The target is an HNH nuclease domain-containing protein from a virus.

Target sequence: MNIYERLHSKGVLNVATGCIEFSGYRSNGYGIIKLNGKNQKAHRVSYILEHGEIPEGMVVRHKCDNPACFNVAHLELGTQQDNIKDMHERGRSKRVISDMDIAEIQASKESSKTLADRYGVTTRRINQLR

Starting antibody Fv, numbered sequentially along each chain: VH: DVQLQESGPSLVKPSQTLSLTCSVTGDSISNKRWSWIRKFPGNRLEYMGYVLNDRIRRYNPSLKSRISITRDTSKNQYYLDLNSVTTEDTATYYCANRILDYWGQGTLVTVSA VL: DIVLTQSPATLSVTPGNSVSLSCRASQSVGWFLHWYQQKSHESPRLLIKYLDQLESGIPSRFRGRGRGTRFRLSINSVETEDFGMYFCQQSLTSHWTFGGGTKLEIK

Backbone model:
Amino acid sequence: MNIYERLHSKGVLNVATGCIEFSGYRSNGYGIIKLNGKNQKAHRVSYILEHGEIPEGMVVRHKCDNPACFNVAHLELGTQQDNIKDMHERGRSKRVISDMDIAEIQASKESSKTLADRYGVTTRRINQLR
Amino acid sequence: DVQLQESGPSLVKPSQTLSLTCSVTGDSISNKRWSWIRKFPGNRLEYMGYVLNDRIRRYNPSLKSRISITRDTSKNQYYLDLNSVTTEDTATYYCANRILDYWGQGTLVTVSA
Amino acid sequence: DIVLTQSPATLSVTPGNSVSLSCRASQSVGWFLHWYQQKSHESPRLLIKYLDQLESGIPSRFRGRGRGTRFRLSINSVETEDFGMYFCQQSLTSHWTFGGGTKLEIK
């Protein structure tokens, strides 16, 4: 499978939001795909395949606030400084968690800390969903 | 499908500014990246740079002081200006999109006294 | 600058035979490696993007492979329409560079 096929084989459409959510490994809520021996963020790979390389000093931001989403329609460029400010303002307590993720969290035997790190949210928010 | 067409002079004198236009049809140039590439005699290709919008432009460092890439969204066109040309700037100039999957036909520009 | 060295400079082949074209980068470029074909009096044509993504409309006899600094373009059973120049290009850095090209010609 080529890179596009590998990425999209891990995509699950959330019909309520239009998000295409990464179903594989996640770190801090972001989907992670290994390409050419290196880990890459799934949403960045999705952006690059459609729009080309990310300019120096820029990052790919989620319009949907769902870090697992890689739907290009939900992605935009921002400055590194703007992204840092948004992370401080929004924080992990305001990130989107899909209904499918909620079901996985509620069924899991893993600690709230482990789940918080996986989904990129606070332990308090994990505890509230359980 | 997207089509790109270069236009401009085929002969430019040394020290002048080379100015080319790329006309784009089949897609809007807004919110997308548009490139210039040139091919020298001897088959060497050089990426010159791109424009995305009024604030985001990226240029080949070897051309940085001489190159400007601009756009006019109302005409769906983007432009190359290369200042202070020499005979070393003689090349075929291509416009292309950022991921280089659509190319214009190319236009030969000769720099000669 | 990332220098891409293509070899051989010229490759003569009888149609029906398979060939492999080499591109070596001066530093690792990962999956940011692309291949173009340019026939006489035509514009460059993207064949393969991002290491192994065959561009729409490109025959499956073209394959890209490689990792790090060493990359190859394979053409299985060369056809007469395949003769021309082949270039690799890296997009890892903001300063994109092309290889010097390999001329594929009829033997």
């Amino acid at each position: 499978m080529n890179i596009y096929e590998r990425l999209h084989s891990k995509g699950v459409l959330n019909v309520a939001t239009g998000c295409i959510e990464f179903s594989g490994y996640r770190s801090n809520g972001y989907g992670i795909i290994k390409l050419n021996g290196k880990n890459q963020k799934a949403h960045r790979v999705s952006y690059i395949l459609e729009h080309g390389e990310i300019p120096e000093g820029m990052v790919v931001r989620h319009k949907c606030d769902n870090p697992a989403c890689f739907n290009v329609a939900h992605l935009e460029l921002g400055t590194q400084q703007d992204n840092i400010k948004d992370m401080h303002e929004r924080g992990r307590s305001k990130r989107v968690i899909s209904d499918m993720d909620i079901a996985e969290i509620q069924a899991s035997k893993e600690s709230s800390k482990t789940l918080a790190d996986r989904y990129g949210v606070t332990t308090r928010r994990i505890n509230q969903l359980r | 499908d997207v089509q790109l067409q270069e236009s401009g002079p085929s002969l430019v004198k040394p020290s002048q500014t080379l100015s080319l236009t790329c006309s784009v049809t089949g897609d809007s140039i807004s919110n997308k990246r548009w490139s210039w590439i040139r091919k020298f005699p001897g088959n060497r290709l050089e990426y010159m740079g791109y424009v995305l919008n009024d604030r985001i432009r990226r240029y080949n460092p070897s051309l940085k002081s001489r190159i400007s890439i601009t756009r006019d969204t109302s005409k769906n066109q983007y432009y190359l200006d290369l200042n202070s040309v020499t005979t070393e700037d003689t090349a075929t100039y291509y416009c292309a999109n950022r991921i280089l999957d659509y190319w214009g036909q190319g236009t030969l520009v000769t720099v000669s006294a | 600058d990332i220098v891409l060295t293509q070899s051989p400079a010229t490759l003569s082949v009888t149609p029906g035979n398979s060939v492999s074209l080499s591109c070596r980068a001066s530093q690792s470029v990962g999956w940011f490696l692309h291949w173009y074909q340019q026939k006489s009096h035509e514009s460059p044509r993207l064949l393969i993007k991002y290491l192994d993504q065959l561009e729409s409309g490109i025959p499956s006899r073209f394959r890209g492979r490689g990792r790090g600094t060493r990359f190859r373009l394979s053409i299985n059973s060369v056809e007469t329409e395949d003769f021309g120049m082949y270039f690799c290009q890296q997009s890892l850095t903001s300063h994109w560079t092309f290889g010097g090209g390999t001329k594929l010609e009829i033997k």

All structures and binding effects described here are computed predictions, not laboratory measurements.

What does heavy-chain Y50I + L52K with light-chain F32Y do to the starting design? It is predicted to diminish binding sharply. Light-chain Phe32 originally packs against the target's Ile48 and Glu53, while the two heavy-chain residues only graze the target. The variant has no reliable modelled pose, so the cause is unclear, and the starting design remains the parent sequence.

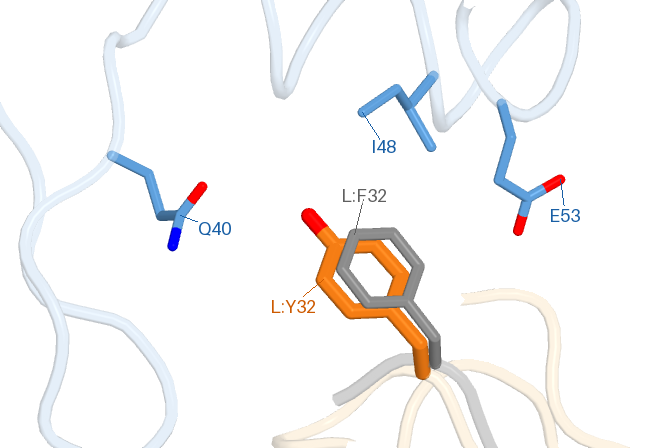
Light-chain F32Y near the target's Gln40, Ile48 and Glu53, with the old side chain gray, the new one orange and target residues blue. Throughout, dashed lines are the polar contacts of just the one model drawn; some don't hold up in repeat predictions, and the text doesn't count them.

How does light-chain Q53M + S94D fare? Predicted binding gets a large boost. In CDR-L2, Met53 gives up glutamine's hydrogen bond to the backbone of target Tyr4, but keeps the packing on Asn2 and Ile3 and adds Leu49, a nonpolar neighbor that plausibly suits methionine. In CDR-L3, Ser94 has no lasting contact, whereas Asp94 packs against target Glu56 and hydrogen-bonds to its backbone, despite their like charges. Either substitution could be responsible, and both enter the parent sequence.

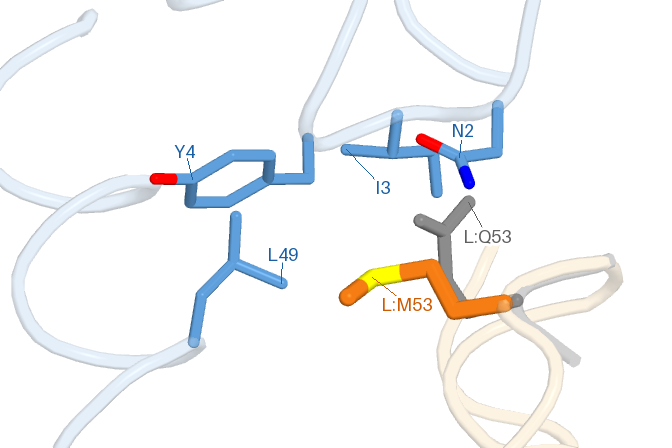
Light-chain Q53M beside the target's Asn2, Ile3, Tyr4 and Leu49.

What follows from heavy-chain R33F with light-chain D94G? The pair is predicted to diminish binding. Arg33 in CDR-H1 hydrogen-bonds to the target's Tyr47 and Glu53 backbone; phenylalanine cannot, and keeps only the packing on Pro55. Gly94 loses the hold on target Glu56. These missing polar contacts probably explain the decline, and neither substitution is kept.

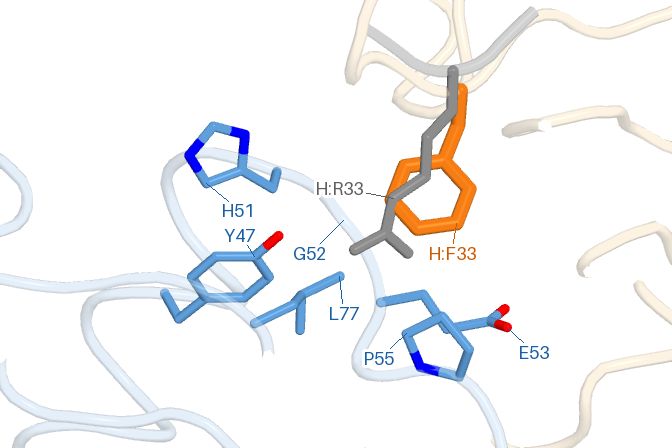
Heavy-chain R33F with the target's Tyr47, Glu53 and Pro55.

And heavy-chain I56L with light-chain Y50K? Predicted binding falls steeply, leaving the parent sequence as it is. Heavy-chain Ile56 rests on target Met58. Light-chain Tyr50, in CDR-L2, packs against the target's Ile48, Leu49 and Glu53 and hydrogen-bonds to Glu53 and the Ile48 backbone. A flexible, charged lysine may be a poor replacement for that ring, though no dependable pose emerges to show it.

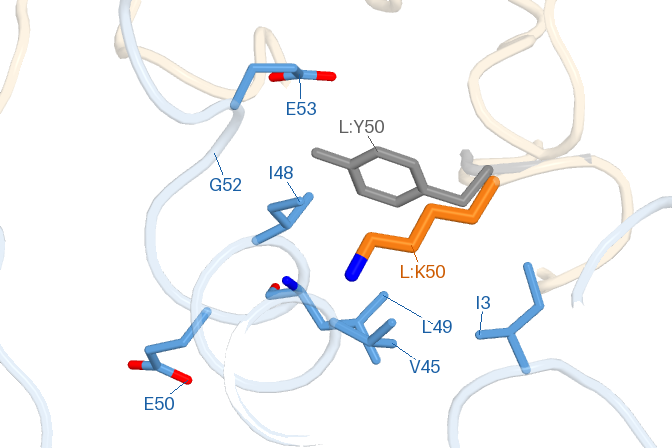
Light-chain Y50K near the target's Ile48, Leu49 and Glu53.

What happens with heavy-chain Y50R + I56L and light-chain S91N? This round is predicted to diminish binding and is set aside. Arg50 gains a salt bridge to target Glu53, and Leu56 still packs on Met58. However, Asn91 loses the hydrogen bond and packing that the small Ser91 makes with Glu53, and light-chain Phe32 also slips off that residue. The new salt bridge apparently does not offset the other changes.

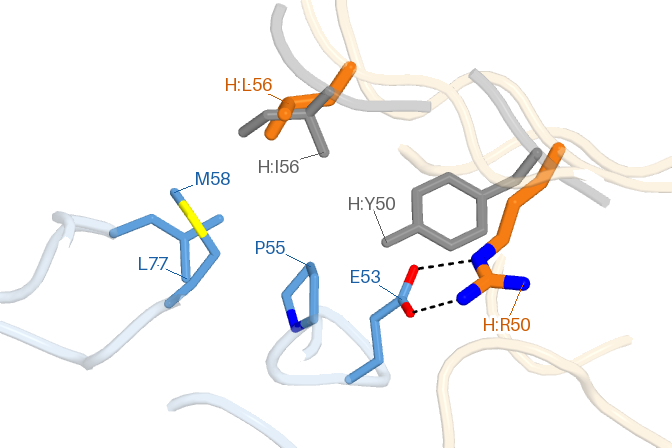
Heavy-chain Y50R + I56L with the target's Glu53, Pro55 and Met58.

Where does heavy-chain R33Q + I99P with light-chain Y50F lead? To a large predicted loss of binding, so none is retained. Gln33 lacks arginine's hydrogen bonds, and Pro99 in CDR-H3 only brushes target His51, which isoleucine packs against. Light-chain Phe50 preserves the ring's packing but, without a hydroxyl, loses both hydrogen bonds. Shape alone seems insufficient here, although the three effects cannot be separated.

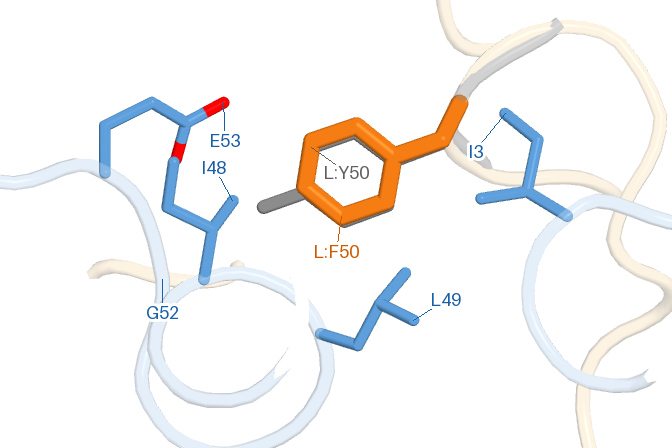
Light-chain Y50F against the target's Ile48, Leu49 and Glu53.

What about light-chain G30L + D94N? Binding is predicted to diminish greatly, and the parent sequence stands. Gly30 in CDR-L1 lies lightly against target Asn36, while Asp94 engages Glu56. Asparagine removes the like-charge pairing and leucine adds nonpolar bulk near a polar loop, but without a trustworthy pose the contacts offer no explanation.

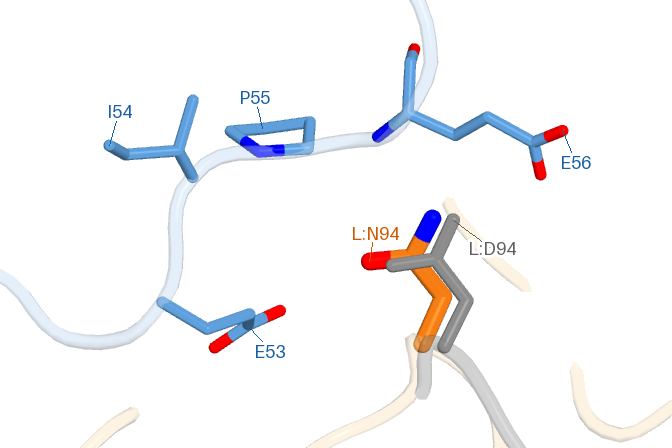
Light-chain D94N near the target's Pro55 and Glu56.

How does the design respond to light-chain Y50V + S91G? Its predicted binding weakens, and both substitutions are dropped. Val50 retains only tyrosine's contact with target Leu49, and Gly91 hardly reaches Glu53. Two hydroxyl groups that bond to Glu53 disappear together, which likely leaves that carboxylate poorly partnered.

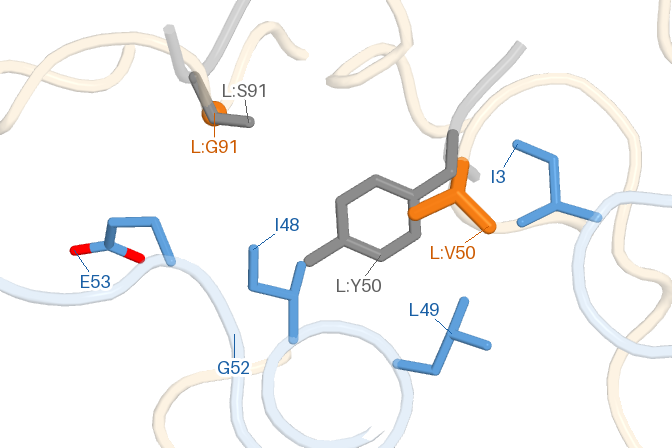
Light-chain Y50V + S91G with the target's Ile48, Leu49 and Glu53.

What comes of heavy-chain R98K with light-chain Y50T? The combination is predicted to diminish binding severely and is discarded. Arg98 only skims the target's His51 and Glu53, so the loss of tyrosine's many contacts is the likelier cause. Threonine has a hydroxyl but far less reach. The pose is too uncertain to confirm this reading.

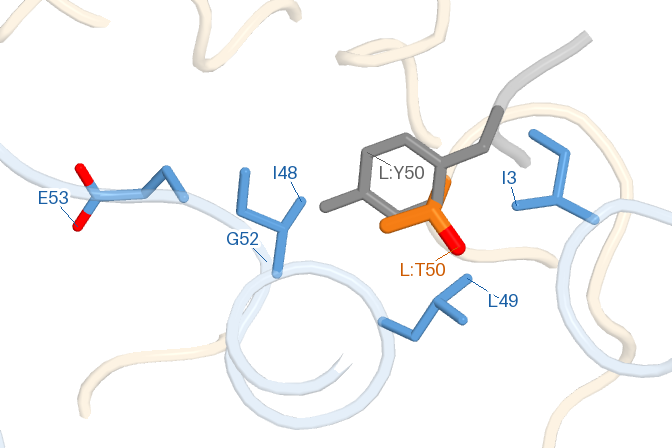
Light-chain Y50T near the target's Ile48, Leu49 and Glu53.

What is the effect of heavy-chain Y50F with light-chain G30D + H95R? Together they are predicted to boost binding. Where glycine scarcely meets the target, Asp30 forms a salt bridge with Lys38 and a backbone hydrogen bond to Asn36. Heavy-chain Phe50 settles onto target Pro55, which tyrosine only grazes, while neither histidine nor arginine at light-chain 95 makes steady contact. Charge pairing and ring packing may both contribute, and all three substitutions join the parent sequence.

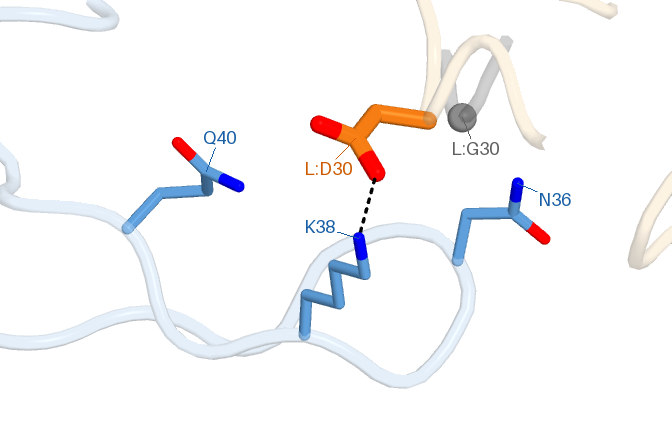
Light-chain G30D beside the target's Asn36, Lys38 and Gln40.

What does heavy-chain R58K with light-chain L33F bring? Predicted binding is essentially unchanged. Lys58 in CDR-H2 makes the same hydrogen bond to the target's Glu56 backbone as arginine, and light-chain 33 has no sustained target contact in either form. The parent sequence stays.

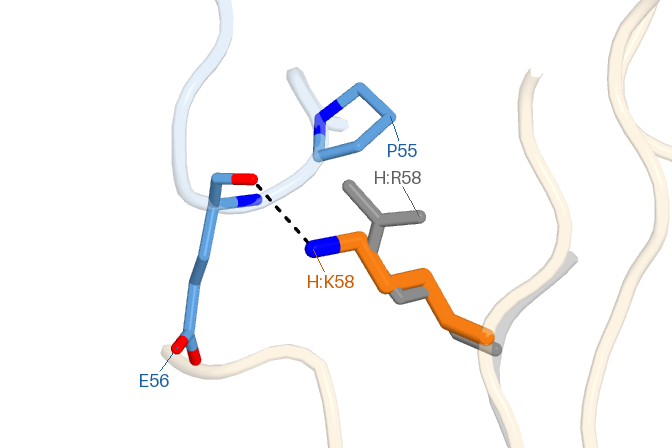
Heavy-chain R58K with the target's Pro55 and Glu56.

What if heavy-chain R58K is paired with light-chain F32V? Binding is predicted to diminish, and the pair is not adopted. Lys58 again holds its hydrogen bond, but Val32 loses phenylalanine's packing on the target's Ile48 and Glu53. Since R58K appears harmless in the previous round, the short valine is the probable cause.

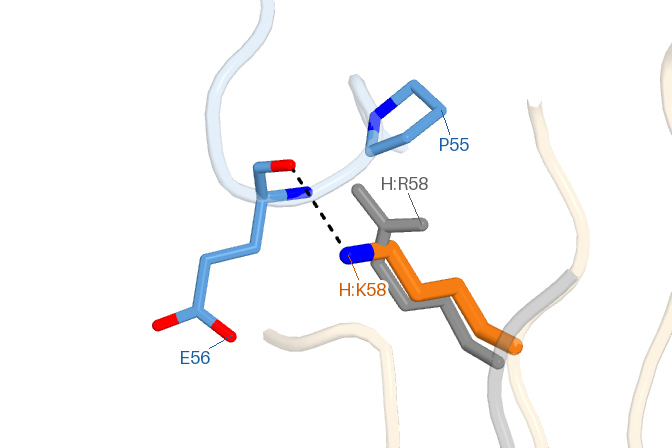
Heavy-chain R58K near the target's Pro55 and Glu56.

And if heavy-chain R58K is paired with light-chain F32L? This is predicted to boost binding, and both substitutions enter the parent sequence. Only light-chain 32 differs from the previous variant, so the predictions prefer leucine to valine there. The contacts do not explain the gain: Leu32 touches the target's Ile48 and Glu53 more lightly than phenylalanine, and Lys58 loses its hydrogen bond to Glu56.

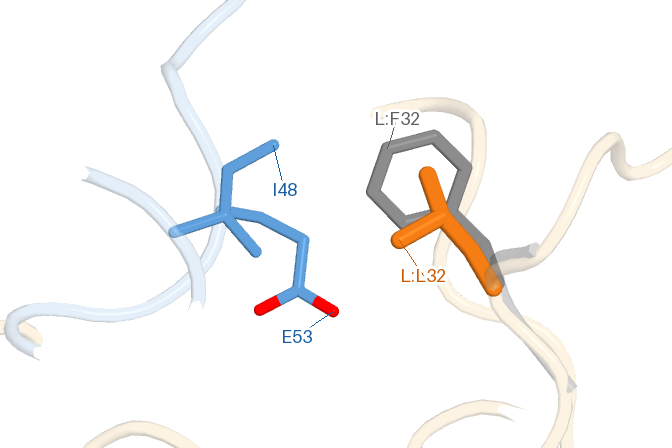
Light-chain F32L beside the target's Ile48 and Glu53.

What results from heavy-chain N31A + I99P? Predicted binding declines, so neither is carried forward. Position 31 has no steady target contact before or after, and Pro99 loses isoleucine's light touch on the target's Gly52 and Glu53. Heavy-chain Lys58 and Arg98 gain salt bridges, but Arg33 loses its bond to target Glu53, and Ile56 leaves Pro55 and Met58. Proline may reshape CDR-H3 and shift the interface.

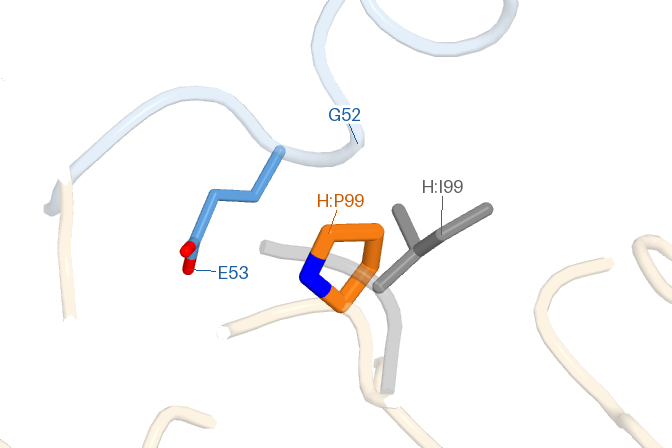
Heavy-chain I99P near the target's Gly52 and Glu53.

The best design overall carries heavy-chain Y50F + R58K and light-chain G30D + F32L + Q53M + S94D + H95R. It has a confidently modelled interface and far stronger predicted binding than the starting design.

Its sequence: VH: DVQLQESGPSLVKPSQTLSLTCSVTGDSISNKRWSWIRKFPGNRLEYMGFVLNDRIRKYNPSLKSRISITRDTSKNQYYLDLNSVTTEDTATYYCANRILDYWGQGTLVTVSA VL: DIVLTQSPATLSVTPGNSVSLSCRASQSVDWLLHWYQQKSHESPRLLIKYLDMLESGIPSRFRGRGRGTRFRLSINSVETEDFGMYFCQQSLTDRWTFGGGTKLEIK

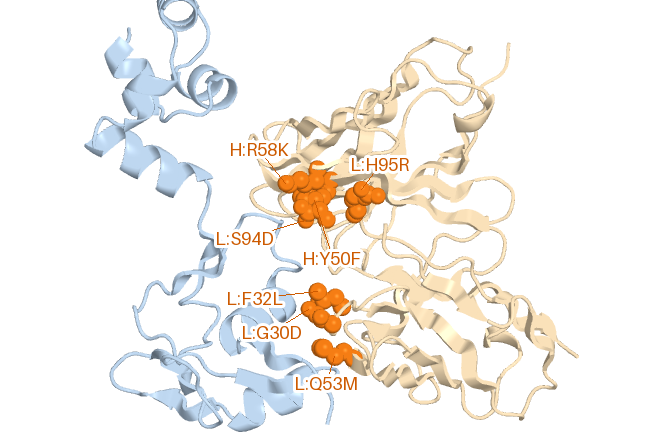
The whole final complex, with the target pale blue, the binder pale orange and side chains that differ from the start as orange spheres.

For this target, the predictions favor aromatic and nonpolar side chains, light-chain Trp31, Tyr50 and Met53, over the helical patch around the target's Ile48 and Leu49. They favor hydrogen-bond donors around target Glu53: light-chain Tyr50 and Ser91 for its side chain, and heavy-chain Arg33 for its backbone. Heavy-chain Phe50, Leu52 and Ile56 provide nonpolar cover for target Pro55. At the edges, the favored designs place light-chain Asp30 against target Lys38 and Asp94 against the Glu56 backbone, with leucine at light-chain 32.

The predictions argue against valine at light-chain 32, proline at heavy-chain 99, and replacing heavy-chain Arg33 or light-chain Tyr50, Ser91 or Asp94. Those substitutions all appear in combinations, so their individual costs remain uncertain.